A binder for this site on Cas6, a CRISPR-associated protein from Clostridioides, faces a mixed chemical problem. An exposed strand edge offers backbone hydrogen bonds, and hydrophobic patches flank it, but charged side chains run through the same surface. Covering the greasy parts means taking water away from nearby charges, which is costly unless they find new partners.

The target sequence is: MRYLEIELFLKLEKEVLYVDLPEYLSKGINYQFLSSEESKQYHHKNRIKLYNYSFLTPIEEDKVYKKDKAYTLKIRFMDLNIANIFFNSLGTIMSPYFTILGKRYDFKENNKEIRYLTTITPAIIKIRNNITLDMNSMDLNLVKERILRNTCKKYNMLNYDNIKPHDFIDNIELLNNSSIGFNYKDALVIGNKYKIKIKPDKLSQEMAFVILGAGLLEKNSLAFGFCV

The starting design, a 91-residue minibinder, is: MIDKEELKKLSDKIFKKLEKIMSGESIRVIFRPINSKPVKLNEDKRLIEFFFNKGYALEFQLPLPKFVSEEKQKEFEKLVKELEEELEKLQ

Predicted complex (target, then binder):
Amino acid sequence: MRYLEIELFLKLEKEVLYVDLPEYLSKGINYQFLSSEESKQYHHKNRIKLYNYSFLTPIEEDKVYKKDKAYTLKIRFMDLNIANIFFNSLGTIMSPYFTILGKRYDFKENNKEIRYLTTITPAIIKIRNNITLDMNSMDLNLVKERILRNTCKKYNMLNYDNIKPHDFIDNIELLNNSSIGFNYKDALVIGNKYKIKIKPDKLSQEMAFVILGAGLLEKNSLAFGFCV
Amino acid sequence: MIDKEELKKLSDKIFKKLEKIMSGESIRVIFRPINSKPVKLNEDKRLIEFFFNKGYALEFQLPLPKFVSEEKQKEFEKLVKELEEELEKLQ
Repeated sequence: MRYLEIELFLKLEKEVLYVDLPEYLSKGINYQFLSSEESKQYHHKNRIKLYNYSFLTPIEEDKVYKKDKAYTLKIRFMDLNIANIFFNSLGTIMSPYFTILGKRYDFKENNKEIRYLTTITPAIIKIRNNITLDMNSMDLNLVKERILRNTCKKYNMLNYDNIKPHDFIDNIELLNNSSIGFNYKDALVIGNKYKIKIKPDKLSQEMAFVILGAGLLEKNSLAFGFCV
Repeated sequence: MIDKEELKKLSDKIFKKLEKIMSGESIRVIFRPINSKPVKLNEDKRLIEFFFNKGYALEFQLPLPKFVSEEKQKEFEKLVKELEEELEKLQ
């Protein structure tokens, strides 16, 4: 099992607040998917997406990304055909959101033990319409259950398989003291950060690798659940 | 705006630094128009592209990290960051 990691070096077309970044990034990334009919079809299917990306780095001290400063974005794909189309669109299709200064790719293979996964960006659990799990409703048993189910769906989609959820988690640690909120389409999306200890067996290692490549939990196409 | 001669000098300078880091591994530095042809992803190599004046790219083709010591890989990443900083200033 493998994923492609693409690293972009880019400038924004306007100033962007940190809390508005997921919406702005998703618009820019989605614009690149609309570059061909094949990637349009991939984007329009209402399915779990097998790609995930980080926030822009570095994060400014004042939480405002600057228009004329360059930033780095990491995006990971587990579907290599779509990754190839996306990679070739970068720098050739003029985005109204980004100016691309550079791009690189690396293939990442599942050949090292994963003992821990740590969220770099908050991970999202939808409870019901427009409501996500926050610190007031925090329940780590629920979080574990949702991780096992969500990761199993991604694994089955990637491998054309039908396994049941596998308990690949030894422990979950909550890393934030207060809820972390982001603006998206006139709503507030709330997430939390986790550190997850991974069991050493082969299937558990494969589940952890799917999280690295496709993201933890939900809304991975909005930069949420990006792990290292 | 960087002209073609300055870009060639930059690419030669970077090539020499990469040659030292990669210790005789096969490397290639290519100056090309951005839309000249699609790149096919290659599992056996790495590729980095930098874009100049929206019309030209400087492309680096490099061996996989597993053929390079961890120390040399760190030196390579430092060089890439230095180049990114230079490119930011040139824009």

All structures and outcomes here come from computation, with nothing measured in an experiment. Each variant is made from the best design so far, called the parent, and compared with it.

## Variant 1: E43L

E43L scores far below the parent. The binder's Glu43 sits in a loop, where it rests against the target's Arg2 and Phe107 and forms a salt bridge with the arginine. Leucine cannot pair with that charge, but the variant has no reliable modelled pose, so the cause of the drop is uncertain.

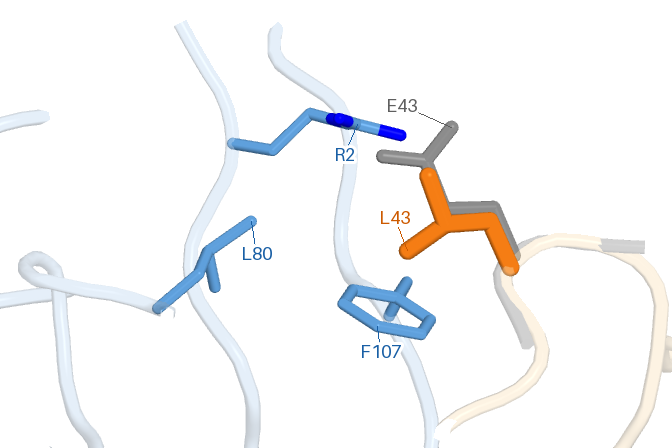
E43L near target Arg2, Leu80 and Phe107, with the old side chain gray, the new one orange and the target's residues blue. Here and below, any dashes link polar atoms that lie close in one sampled model; a bond that most other predictions lack is treated as absent in the text.

## Variant 2: Q91K

Q91K comes out far behind in the prediction. Gln91, the binder's C-terminal residue, lies against the target's Leu101. A positive charge may be unwelcome beside that leucine and the target's Lys11, though this is a guess, since the variant cannot be placed with confidence.

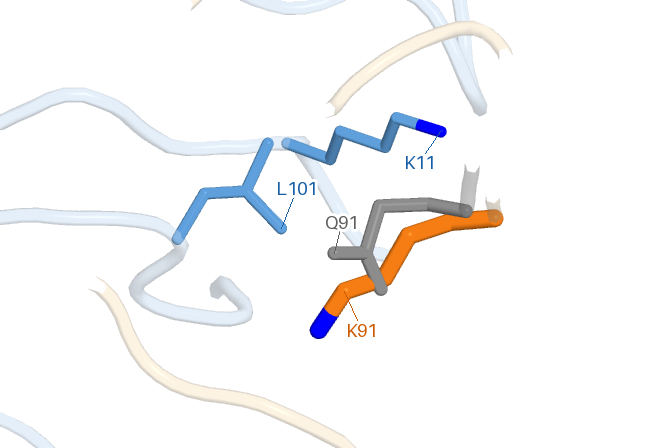
Q91K with target Lys11 and Leu101.

## Variant 3: E43F

E43F is computed to be unfavorable. An aromatic ring could in principle stack with the target's Arg2 or Phe107 in place of the glutamate, but no dependable pose emerges. As with leucine, a large hydrophobic side chain seems a poor fit for this loop position.

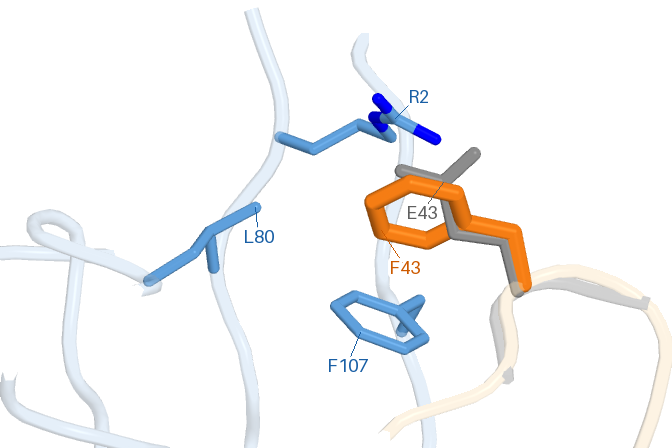
E43F with target Arg2, Leu80 and Phe107.

## Variant 4: K40P

K40P scores above the parent and is carried forward. The binder's Lys40 only grazes the target's Asn84 and Tyr105, and proline just brushes Asn84. Elsewhere, binder Leu87 gains contact with target Leu101. With so little direct contact at position 40, the benefit may come from proline restricting the loop to a useful shape.

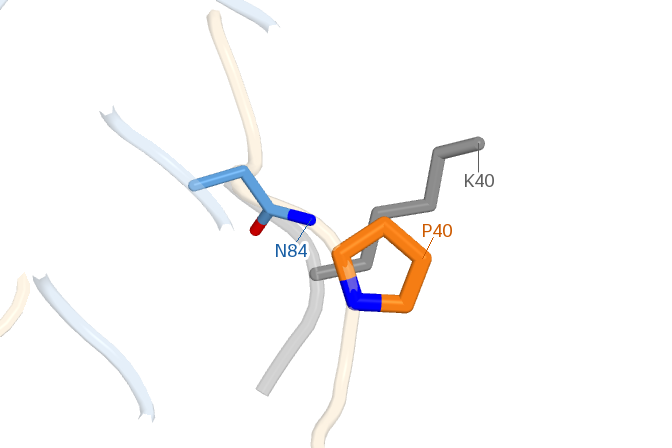
K40P beside target Asn84.

## Variant 5: E43P

E43P comes out far ahead in the prediction and joins K40P in the parent. Proline keeps the packing against the target's Arg2 and Phe107 while giving up the salt bridge, and binder Leu87 loses its contact with target Leu101.

The salt bridge is evidently dispensable, so its loss alone cannot explain the leucine and phenylalanine results. A reading that fits all three is that shape matters most here: proline supplies a compact packing surface and also stiffens the backbone.

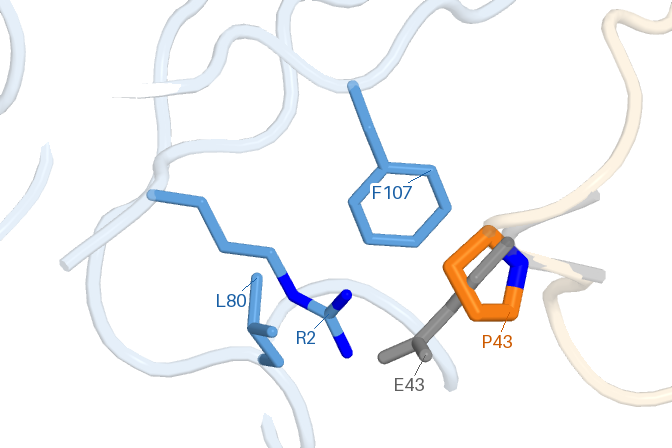
E43P with target Arg2, Leu80 and Phe107.

## Variant 6: L41F

L41F is computed to be strongly unfavorable. From the same loop, Leu41 reaches into a largely hydrophobic pocket formed by the target's Leu4, Ala83, Asn84, Phe87, Tyr105 and Phe107. Phenylalanine touches the same residues but loses the backbone hydrogen bond to Asn84. The backbone bond from binder Ile34 to target Thr92 also goes, while binder Lys66 gains a salt bridge with target Glu109. The larger ring probably crowds the pocket and shifts the loop.

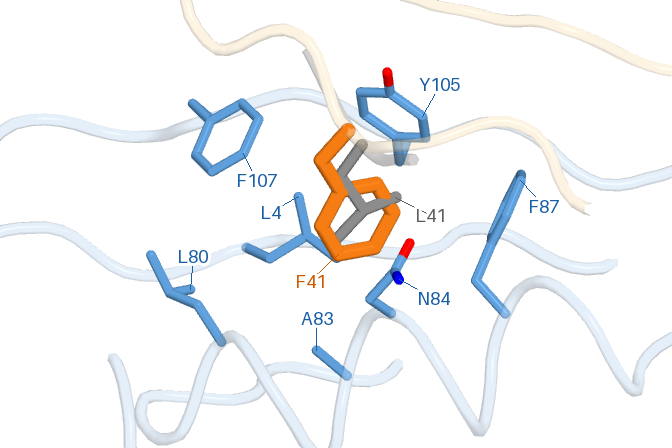
L41F among target Leu4, Ala83, Asn84, Phe87, Tyr105 and Phe107.

## Variant 7: L47V

With L47V, the design scores far below the parent. Leu47 belongs to the binder's second strand, which pairs with the target's strand edge. Its backbone hydrogen-bonds to that of target Tyr105, and its side chain meets both Tyr105 and Phe87.

Valine keeps the Tyr105 interactions but falls short of Phe87. Binder Ile34 also loses its backbone bond to target Thr92, although binder Leu87 regains target Leu101. In this parent, the two losses together may account for the drop.

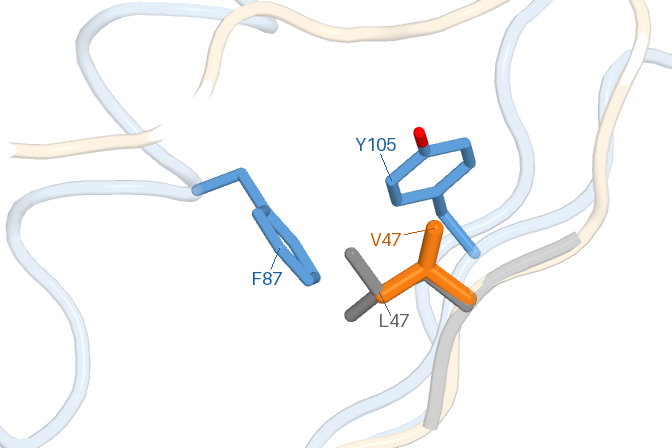
L47V with target Phe87 and Tyr105.

## Variant 8: P38F, F76H and E84M

Together, P38F, F76H and E84M come out far behind in the prediction. In the parent, loop residue Pro38 rests on the target's Asn88. On the binder's second helix, Phe76 skims target Arg104, and Glu84 lies against target Phe9. The variant's placement is too uncertain to give new contacts, and no single edit can be blamed.

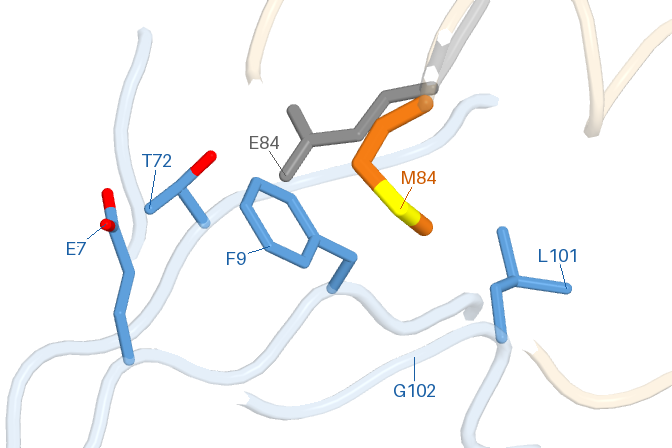
E84M with target Glu7, Phe9, Thr72, Leu101 and Gly102.

## Variant 9: E84Y

E84Y scores below the parent. The binder's Glu84 sits near the like charge of target Glu7, whereas tyrosine hydrogen-bonds to Glu7, keeps the Phe9 contact and reaches target Thr72. The binder also gains a salt bridge from Arg46 to target Asp106, and packing from Val80 and Leu87 onto target Arg104 and Leu101, respectively. These changes look helpful, so the contacts do not explain the result.

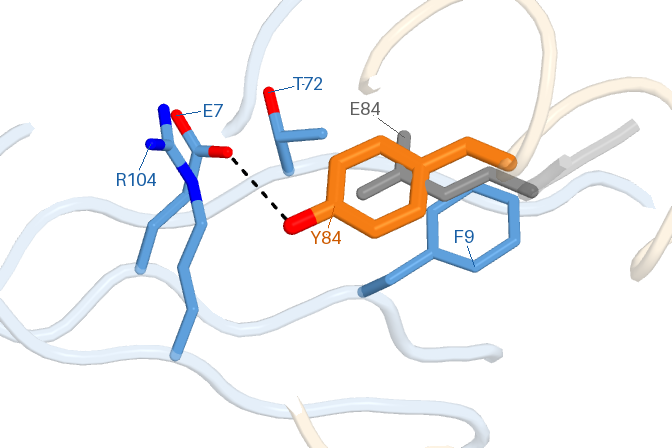
E84Y with target Glu7, Phe9, Thr72 and Arg104.

## Variant 10: I48A, L64S and P65S

The combination of I48A, L64S and P65S is computed to be favorable, and all three edits enter the parent. On the pairing strand, Ala48 still touches target Arg104, as isoleucine did. Loop residues Leu64 and Pro65 had no consistent contact with the target, but both serines hydrogen-bond to its Asp106, Ser65 through its backbone as well.

Next door, binder Lys66 forms a salt bridge with target Glu109, though it also approaches the positive Arg2. Binder Glu84 is no longer close to target Glu7, and the backbone bond from binder Ile34 to Thr92 is lost, suggesting that bond is not essential. The new polar contacts plausibly drive the gain, but no edit is tested alone.

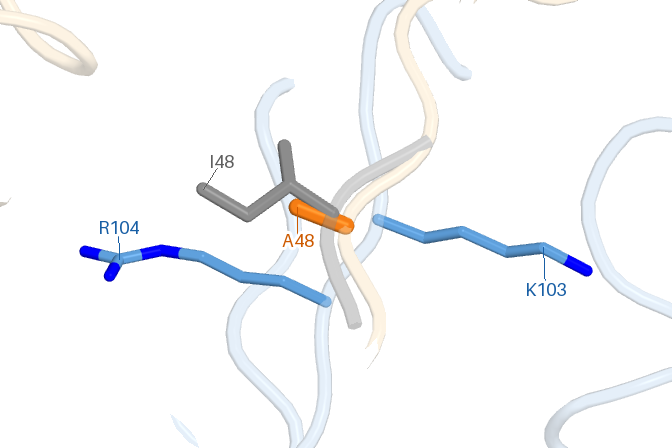
I48A with target Lys103 and Arg104.

## Variant 11: R46N

R46N is computed to be strongly unfavorable. Arg46, on the pairing strand, lies against the target's Asp106, and asparagine does too. Farther off, binder Phe50 gains contact with target Gly102, while binder Leu87 and Glu88 lose target Leu101 and Phe9, respectively. Arginine's length or its positive charge near the aspartate may help seat the binder, though the local contact does not reveal which.

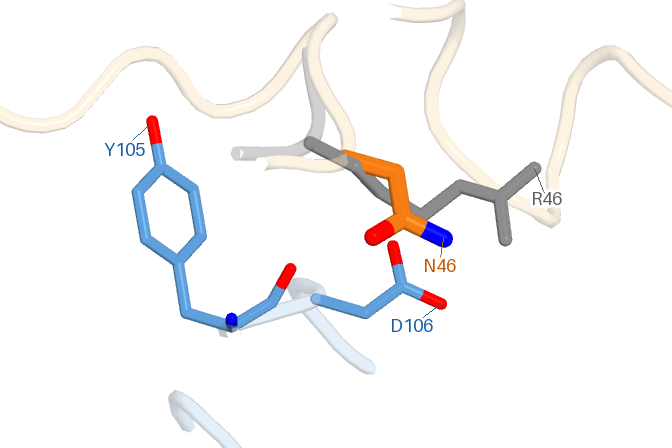
R46N with target Tyr105 and Asp106.

## Variant 12: E49Q

E49Q comes out ahead in the prediction and is kept. Like glutamate, glutamine at this strand position pairs backbone to backbone with target Lys103 and packs against it. Only the salt bridge disappears, so the contacts offer no clear reason for the gain. One possibility is that a neutral amide costs less to partly bury than a carboxylate.

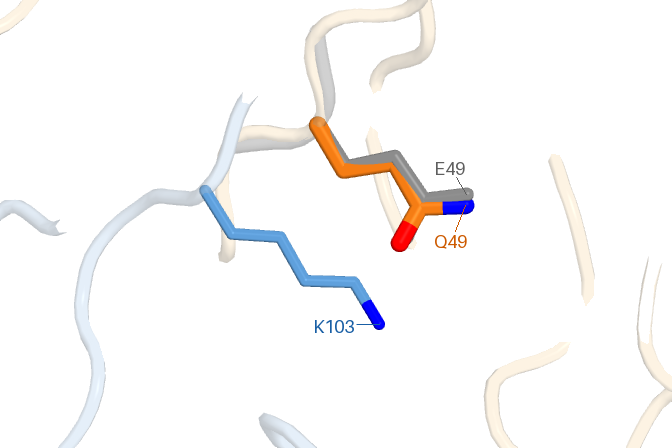
E49Q beside target Lys103.

## Variant 13: E84Y

On the updated parent, E84Y scores about level. Tyrosine again keeps the contact with target Phe9, adds Thr72 and hydrogen-bonds to Glu7. The earlier penalty is gone, but the extra contacts still bring no predicted advantage, and the parent keeps Glu84.

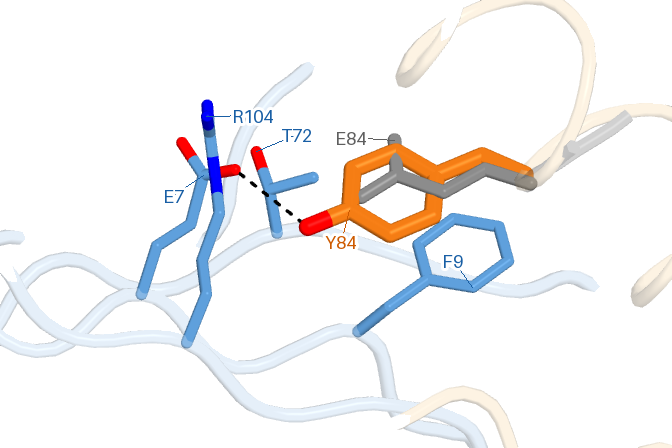
E84Y with target Glu7, Phe9, Thr72 and Arg104.

## Variant 14: L47V

L47V is now computed to be roughly neutral, and the parent keeps leucine. Valine again holds on to target Tyr105 and loses Phe87, so the Phe87 contact cannot be essential in itself. The edits adopted since variant 7 may steady the interface enough to tolerate a shorter side chain.

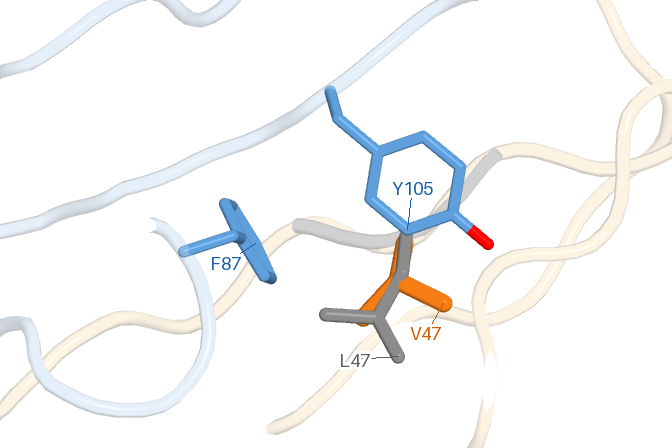
L47V with target Phe87 and Tyr105.

## Variant 15: L41F, R46Q and E84Y

Combining L41F, R46Q and E84Y gives a design that scores below the parent. Phe41 keeps leucine's pocket contacts and adds target Phe87, which Leu41 no longer touches in this parent. Gln46 rests on target Asp106, as arginine did. Tyr84 stays on target Phe9, reaches Gly102 and hydrogen-bonds to the backbone of Lys103, while binder Val80 loses target Arg104. Earlier results cast suspicion on the bulk at 41 and the lost arginine at 46, but the effects cannot be separated here.

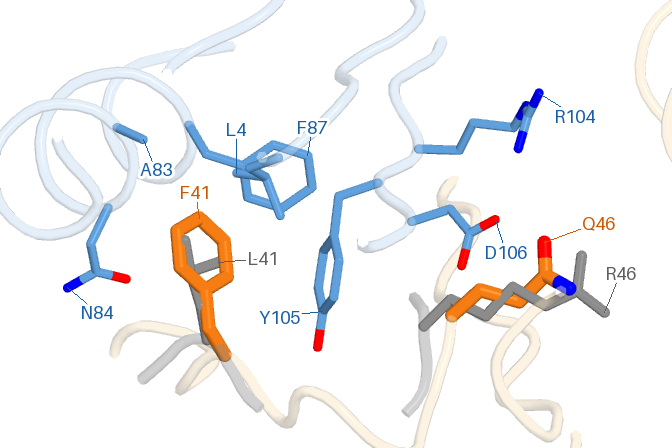
L41F and R46Q with target Leu4, Ala83, Asn84, Phe87, Arg104, Tyr105 and Asp106.

## What this target wants

The best design is variant 12, which carries K40P, E43P, I48A, E49Q, L64S and P65S. It scores far above the starting design, and its interface is predicted with confidence.

Its sequence is: MIDKEELKKLSDKIFKKLEKIMSGESIRVIFRPINSKPVPLNPDKRLAQFFFNKGYALEFQLPSSKFVSEEKQKEFEKLVKELEEELEKLQ

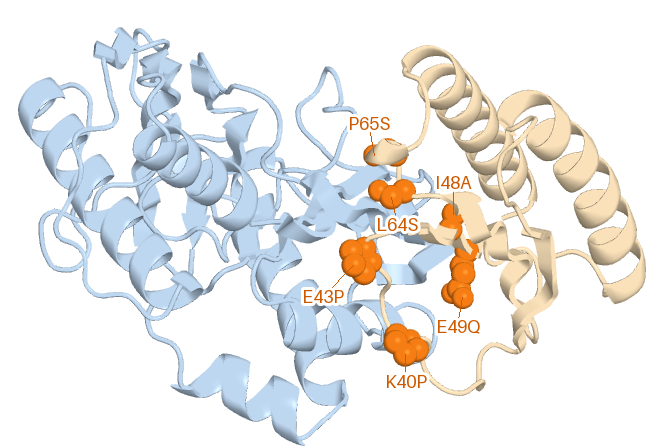
The final complex, with the target pale blue, the binder pale orange and the side chains that differ from the start as orange spheres.

The predictions favor a binder that extends the target's sheet. Binder Leu47, Gln49 and Phe51 pair through their backbones with target Tyr105, Lys103 and Leu101. Along this stretch, neutral glutamine is preferred to glutamate at 49, arginine is much preferred to asparagine at 46, and leucine is safer than valine at 47.

In the preceding binder loop, they favor leucine at 41 for the hydrophobic pocket, with prolines at 40 and 43. Small polar residues at 64 and 65, facing target Asp106, are favored as a set with alanine at 48. The binder's second helix covers target Phe9, Leu101 and Arg104, and gains nothing from tyrosine at 84.

The binder edits to avoid are phenylalanine at 41, large hydrophobics at 43 and lysine at 91. Across this site, the predictions appear to reward side-chain fit and backbone shape more reliably than extra contacts or salt bridges.